# Side-chain fit in a minibinder against a DUF302 protein

The surface covered by the binder lay mainly on β-strands of the target, a DUF302 domain-containing protein from Roseisalinus antarcticus. It combined aromatic and aliphatic side chains with several acidic loop residues, and took in part of a helix. The binder was a 90-residue miniprotein. Every structure and outcome described here came from computational prediction, and none from an assay.

Target sequence: MKTLGIVAALLLPAGMAAAEGWTISDLGSEAEREICMNKAAATFSSFAMKQGIEEVVGQSEWTVAGYDLRGSGIDSIIICPIEGGLVAPFLLTYSSDNDADARQIIHDRVVDAWNSQ

Starting binder sequence: QRRRRRRRIEIDITLNGDRPNSVPKSLKAALDAALEALEAALESRDPDEEVEIEVNVKVKSSSSEASEAVKEALESFEEKLARMLSRILQ

Modelled complex:
Amino acid sequence: MKTLGIVAALLLPAGMAAAEGWTISDLGSEAEREICMNKAAATFSSFAMKQGIEEVVGQSEWTVAGYDLRGSGIDSIIICPIEGGLVAPFLLTYSSDNDADARQIIHDRVVDAWNSQ
Amino acid sequence: QRRRRRRRIEIDITLNGDRPNSVPKSLKAALDAALEALEAALESRDPDEEVEIEVNVKVKSSSSEASEAVKEALESFEEKLARMLSRILQ
Repeated sequence: MKTLGIVAALLLPAGMAAAEGWTISDLGSEAEREICMNKAAATFSSFAMKQGIEEVVGQSEWTVAGYDLRGSGIDSIIICPIEGGLVAPFLLTYSSDNDADARQIIHDRVVDAWNSQ
Repeated sequence: QRRRRRRRIEIDITLNGDRPNSVPKSLKAALDAALEALEAALESRDPDEEVEIEVNVKVKSSSSEASEAVKEALESFEEKLARMLSRILQ
């Protein structure tokens, strides 16, 4: 597998980075939105159980958000958009602090939970 | 020179470029969601903060080329981001 990098940088900072930001990855495809939404809810429930944390989840028509995945400061959302007769889910993980490694670790653990459903 | 804190925001996007037809529109939806969250975060910020945003995109593909539709989605995102930043950060 080759990785093609398309870099869009608005500014190249000189200092060491605060780790605030988003990590975004696709989660494959699902046949129906209800299946994607149920899988997303199960993902955050499984994540909370495996991490030994309180499950804090919000839902909308086509999104499921998991809050405080590593105490305060790291949240994720799974979206379930319909595209071409299939659902193409994405995971977005946000960090508000300066721990980019934690953002990536939590993001990857949510992906693992998703893939186990 | 003002005593401004620099706040760096990083957006890391990893895509599977081998999935047919589902990535470009879903990518636009994911990017729009990220823009909404970013807009909310920036609107609640200390207006004296200097904000630097870095966007990194990796497309994993069995070929070395990103599709034209993916490139268009990313260009649209960059244009929307630039307009949002110009309005908010002035």

The starting design could not be placed reliably on the target. Each new design was made by mutating the best design so far and was compared with it.

## The binder's strands and helices

The first design changed glutamate 10 to phenylalanine in the first strand and serine 26 to aspartate in the first helix. Predicted binding was weaker. An acid had been removed at one site and added at another, but neither design had a dependable binding position, so contacts could not explain the result.

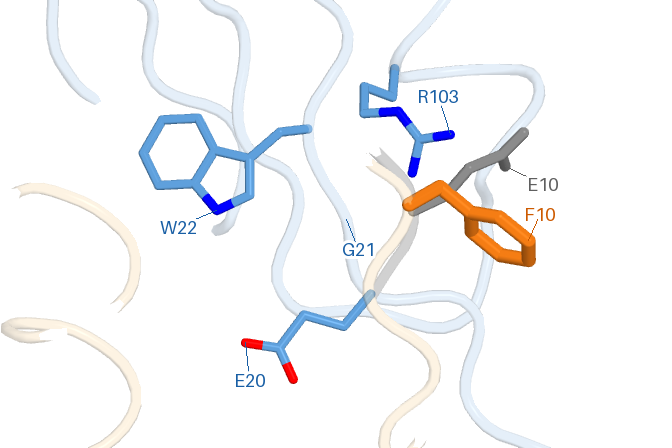
Glutamate 10 to phenylalanine near the target's Glu20, Trp22 and Arg103, with the old side chain gray, the new one orange and target residues blue. Dashes in these pictures mark polar contacts in a single prediction; only those that persist from model to model count as bonds in the text.

Three conservative or hydrophobic mutations came next: isoleucine 9 to tyrosine in the first strand, valine 57 to leucine in the second, and glutamate 78 to aspartate in the second helix. The predicted effect was negative. Both strand mutations replaced β-branched residues, which generally suit strands, but the complex remained too uncertain to suggest a cause.

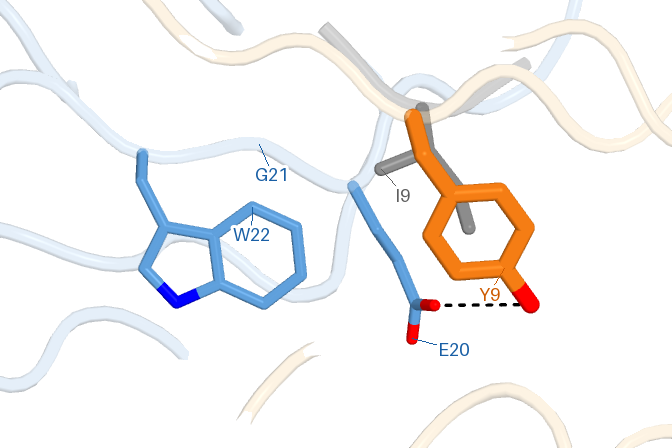
Isoleucine 9 to tyrosine, with the target's Glu20, Gly21 and Trp22.

Mutating leucine 74 to alanine, in the second helix, gave a predicted loss. Most of a hydrophobic side chain was removed, although no trustworthy model showed what it had touched.

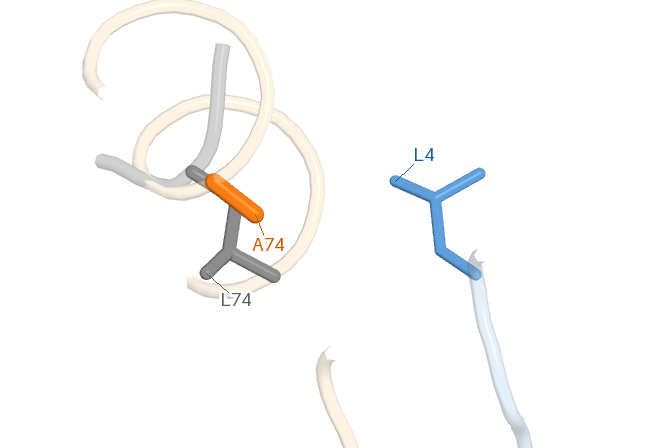
Leucine 74 to alanine, with the target's Leu4.

With glutamate 52 to glutamine, in the second strand, the modelled interaction got weaker. This removed a charge while preserving shape, and again there were no reliable contacts to interpret. The starting sequence remained the best design so far.

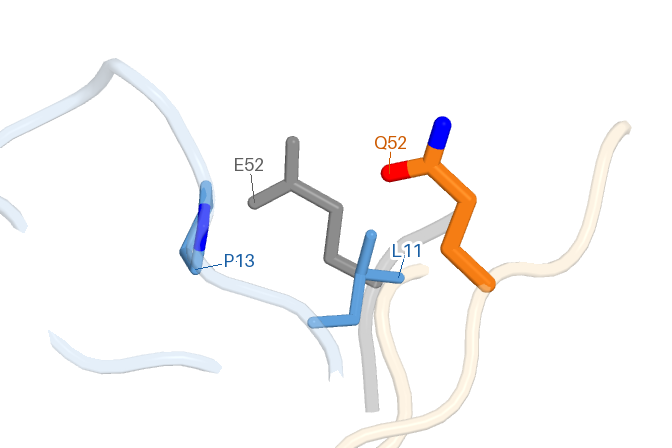
Glutamate 52 to glutamine, with the target's Leu11 and Pro13.

## The loop and the first helix

Arginine 19 to tyrosine, in the loop after the first strand, was combined with isoleucine 53 to valine in the second strand. This design was expected to be a stronger binder, and both mutations were kept. The complex now had a credible arrangement, in which Tyr19 hydrogen-bonded to the target's Asp26 and Val53 made no consistent contact. Tyrosine's hydroxyl suits a carboxylate partner, but the two mutations were not tested separately.

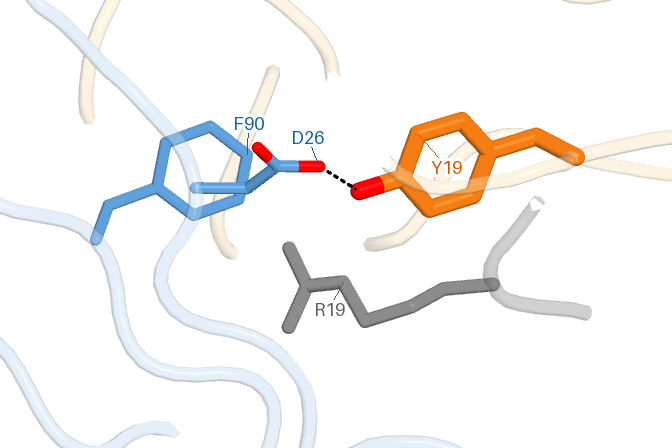
Arginine 19 to tyrosine, with the target's Asp26 and Phe90.

Changing lysine 25 to arginine and serine 26 to leucine, early in the first helix, made predicted binding weaker. The binder's Lys25 had grazed the target's Glu83, and its Ser26 had rested against the target's Pro81 and Phe90. Afterwards the binder could no longer be placed with confidence. Leucine may have been too large for the space that serine occupied, though arginine could also have contributed.

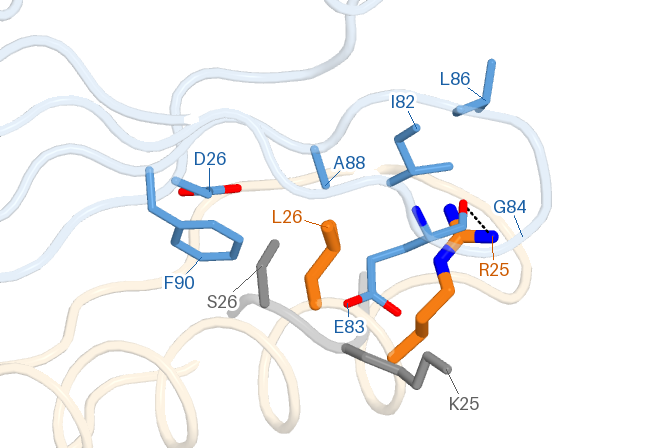
Serine 26 to leucine and lysine 25 to arginine, with target residues including Glu83, Leu86, Ala88 and Phe90.

Alanine 34 to valine, further along that helix, produced a large predicted gain and was carried forward. Alanine had only just reached the target's Trp22 and Ile24, whereas valine sat firmly against both, and the binder shifted position. The added methyl groups probably filled a gap over this hydrophobic patch.

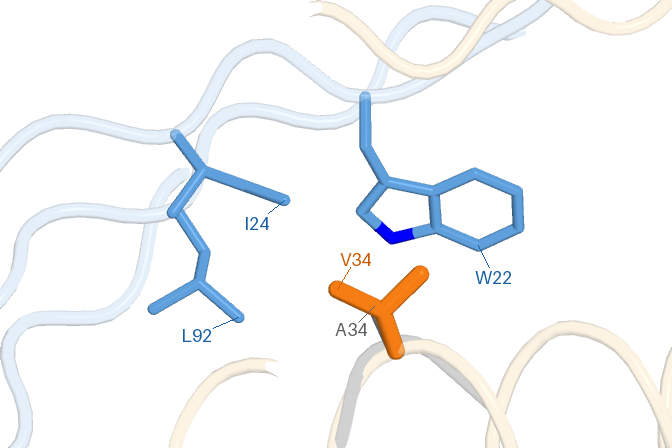
Alanine 34 to valine, with the target's Trp22, Ile24 and Leu92.

The next design carried serine 22 to leucine in the loop and alanine 29 to isoleucine in the first helix. The modelled interaction got stronger, and the pair was retained. The binder's residue 22 moved from the target's Glu83 to its Asp26 and Phe90. Residue 29, formerly in marginal contact with the target's Ile79 and Pro81, now lay against its Trp62. The binder moved again, losing a hydrogen bond from its Lys25 backbone to the target's Glu83. Placing aliphatic side chains against aromatic rings plausibly outweighed that loss.

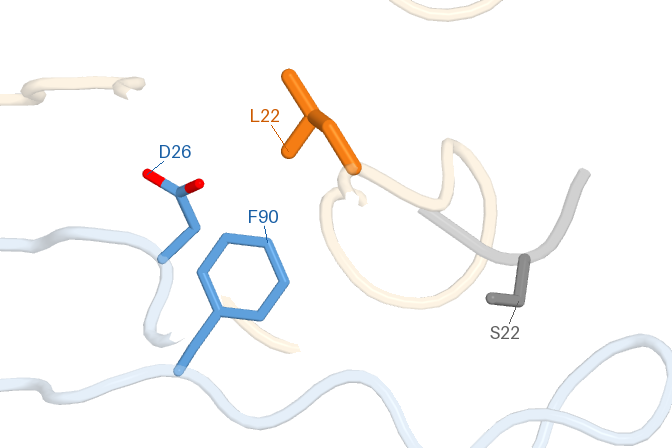
Serine 22 to leucine, with the target's Asp26 and Phe90.

## The strand edge and the adjoining loops

Isoleucine 13 to tyrosine and glutamate 54 to phenylalanine, one in each strand, resulted in a large predicted loss. The binder's Ile13 had leaned on the target's Ile24, while Glu54 had no regular partner on the target. With both aromatic rings present, no reliable arrangement was found. Crowding at position 13 was one possible cause, but the second mutation could not be excluded.

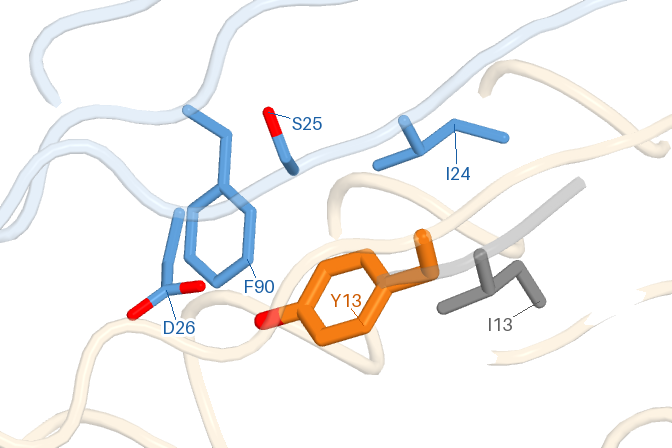
Isoleucine 13 to tyrosine, with the target's Ile24, Ser25, Asp26 and Phe90.

Threonine 14 to histidine in the first strand, valine 23 to leucine in the loop and serine 26 to glycine in the first helix were introduced together. The predicted effect was positive, and this became the best design so far. His14 kept threonine's main-chain hydrogen bond to the target's Ile24. Leu23 retained valine's contacts with the target's Glu83 and Ala88 and also reached its Leu86.

The binder's Gly26 gave up serine's contacts with the target's Pro81 and Phe90, but its backbone hydrogen-bonded to the target's Glu83, as that of Lys25 did once more. The binder's Ile13 lost contact with the target's Ile24. Backbone amides at the start of a helix are good partners for a carboxylate, and glycine may have allowed a closer approach, although no single mutation could be credited.

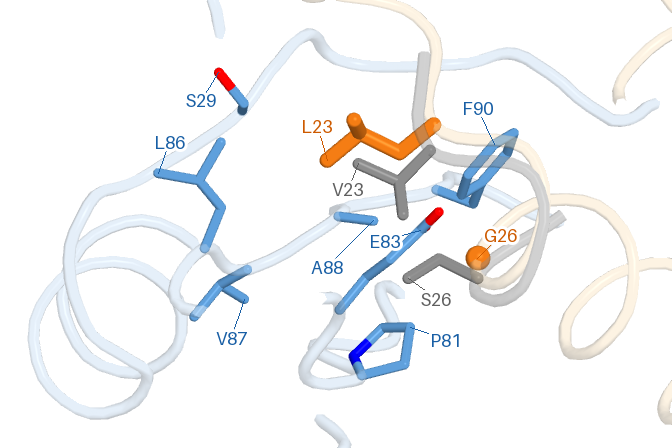
Valine 23 to leucine and serine 26 to glycine, with target residues including Pro81, Glu83, Leu86, Ala88 and Phe90.

Leucine 23 to lysine, paired with glutamate 54 to proline, left predicted binding about the same, and neither was kept. Lysine touched the target's Glu83, Leu86 and Ala88 as leucine had, suggesting that its long aliphatic stem could serve the same purpose. Position 54 still made no lasting contact, and the binder's Asp12 gained a hydrogen bond to the target's Gln104.

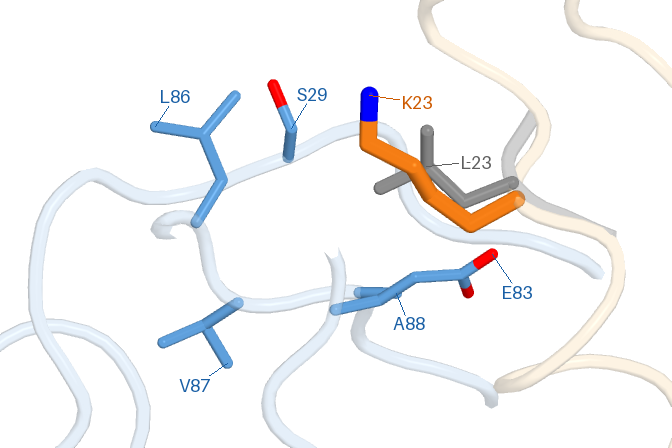
Leucine 23 to lysine, with target residues including Glu83, Leu86 and Ala88.

A design with asparagine 16 to proline and leucine 23 to valine, both in the loop, was expected to be a much weaker binder. The backbone of Asn16 had hydrogen-bonded to the target's Asp26, whereas proline, which lacks an amide hydrogen, merely lay against it. Val23 left the target's Glu83, Leu86 and Ala88 and only brushed its Phe90. Hydrogen bonds from the binder's Gly17, Asn21 and Gly26 to the target's Asp26, Ser29 and Glu83, respectively, also disappeared. Since valine had made firmer contacts in earlier designs, proline may have distorted the loop, but its effect was not isolated.

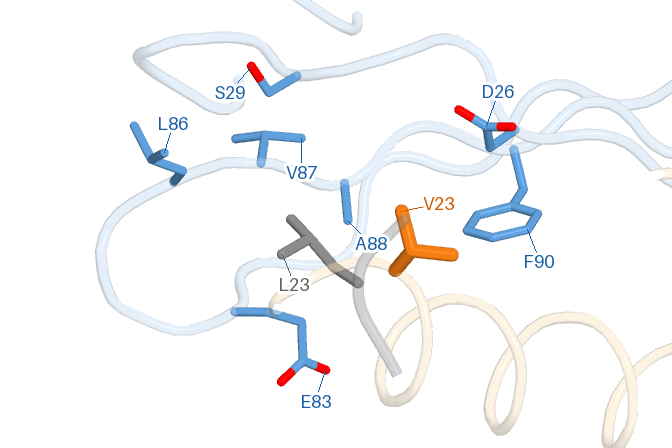
Leucine 23 to valine, with target residues including Glu83, Leu86, Ala88 and Phe90.

Leucine 22 to tryptophan, valine 34 to phenylalanine and glutamate 52 to phenylalanine placed aromatic rings in the loop, first helix and second strand. Predicted binding was far weaker. The binder's residue 22 moved from the target's Asp26 and Phe90 to its Gly28, Ser29, Leu86 and Ala88. Phe34 touched the target's Trp22, Ile24 and Leu92, as valine had, and residue 52 lost a faint contact with the target's Leu10.

The binder shifted, and although its Ile13 and Tyr19 gained contacts, its Leu23 lost the target's Leu86 and Ala88 and its Asn21 lost the bond to the target's Ser29. The larger rings may have displaced neighbours that already fitted.

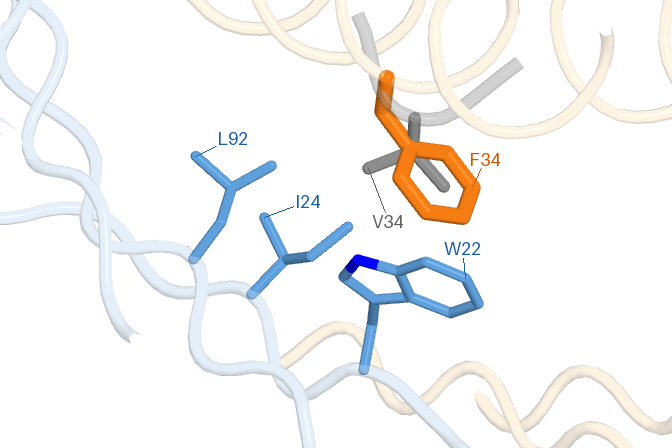
Valine 34 to phenylalanine, with the target's Trp22, Ile24 and Leu92.

Aspartate 12 to glutamate, in the first strand, was neutral for predicted binding and was not adopted. Both residues paired through the backbone with the target's Trp22 and Ile24 and lay against its Thr23. Only aspartate formed a salt bridge with the target's Arg103, so that bridge appeared dispensable.

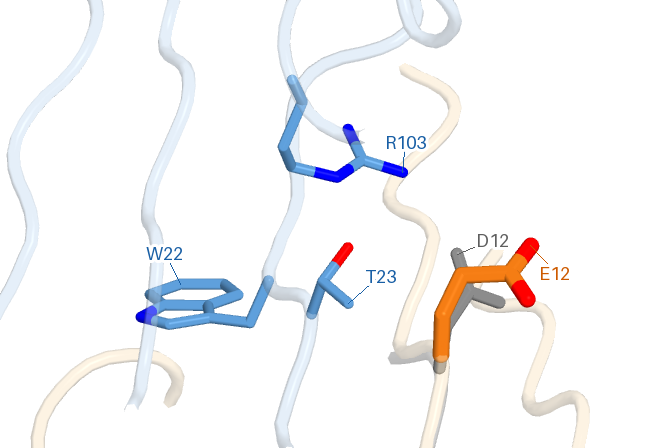
Aspartate 12 to glutamate, with the target's Trp22, Thr23 and Arg103.

## The start of the first helix

When proline 24 was changed to glycine, the modelled interaction got weaker. Proline had only skimmed the target's Glu83, and glycine made no persistent contact, yet the binder moved. Its Leu22 slid from the target's Asp26 and Phe90 to the target's Glu83, Leu86 and Ala88, and its Asn21 no longer bonded to the target's Ser29. Proline's rigidity probably helped hold the preceding loop in place.

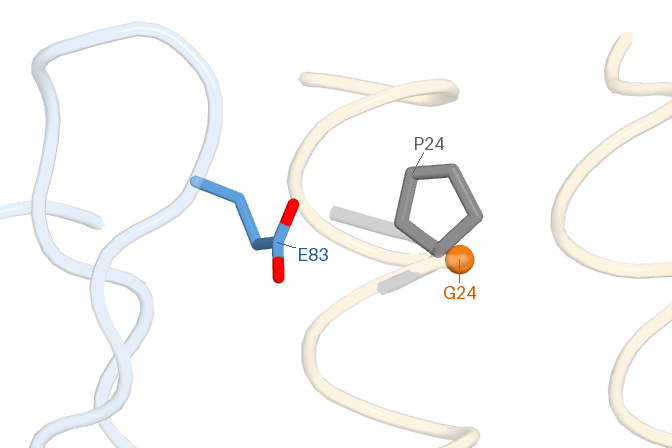
Proline 24 to glycine, with the target's Glu83.

Glycine 26 to tryptophan with leucine 27 to asparagine brought a large predicted loss. The binder's Trp26 lay on the target's Leu86 and Ala88 but lacked glycine's backbone bond to the target's Glu83. Polar Asn27 lost leucine's contact with the target's Phe90. As the binder shifted, its Leu22 also left that ring, and its Asn16 and Gly17 lost their bonds to the target's Asp26, which Tyr19 now touched. Added bulk and lost hydrophobic contact could both have contributed.

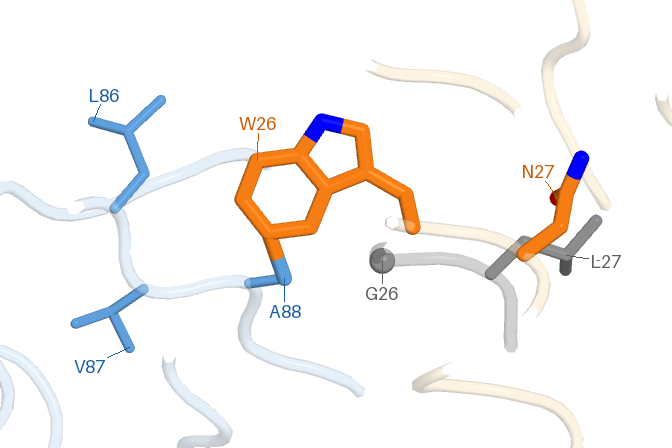
Glycine 26 to tryptophan and leucine 27 to asparagine, with the target's Leu86, Val87 and Ala88.

## The interface as a whole

The best design overall was the one that introduced His14, Leu23 and Gly26, having inherited Tyr19, Leu22, Ile29, Val34 and Val53. Its modelled interface was confident, and its predicted binding was far stronger than that of the starting design.

Final binder sequence: QRRRRRRRIEIDIHLNGDYPNLLPKGLKIALDAVLEALEAALESRDPDEEVEVEVNVKVKSSSSEASEAVKEALESFEEKLARMLSRILQ

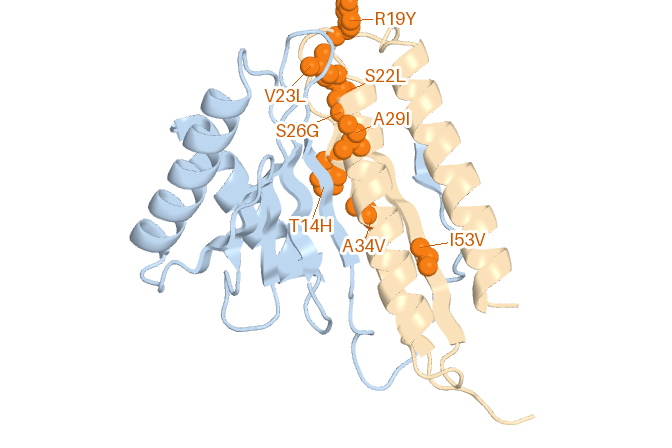
The final complex, with the target pale blue, the binder pale orange and side chains that differ from the start as orange spheres.

The predictions favored a binder that paired with the target's strand edge, here through the backbones of binder residues 10, 12 and 14 and the target's Glu20, Trp22 and Ile24. Salt bridges from the binder's Arg7 to the target's Glu20, and from its Glu10 and Asp12 to the target's Arg103, accompanied this pairing, although position 12 accepted either acid. Further contacts, from the binder's Val57 backbone to the target's Lys2 and from its Glu78 to the target's Leu4, were not tested in isolation.

Over the target's hydrophobic face, the predictions favored aliphatic side chains of moderate size. The clearest case was the binder's Val34, against the target's Trp22, Ile24 and Leu92, with the binder's Ile9, Ala37 and Leu38 sharing that tryptophan. The binder's Leu22, Leu27 and Ala30 covered the target's Phe90, and its Ile29 met the target's Trp62 and Pro81. Binder position 23 accommodated a long side chain, leucine or lysine.

The target's Asp26 and Glu83 were met by the binder's backbone at positions 16 and 17 and at 25 and 26, with rigid Pro24 and small Gly26 in the preferred design. The predictions argued against glycine at binder position 24. Less directly, because these mutations came in combination, they also disfavored proline at 16, a polar residue at 27, and aromatic bulk at 13, 22, 26 or 34.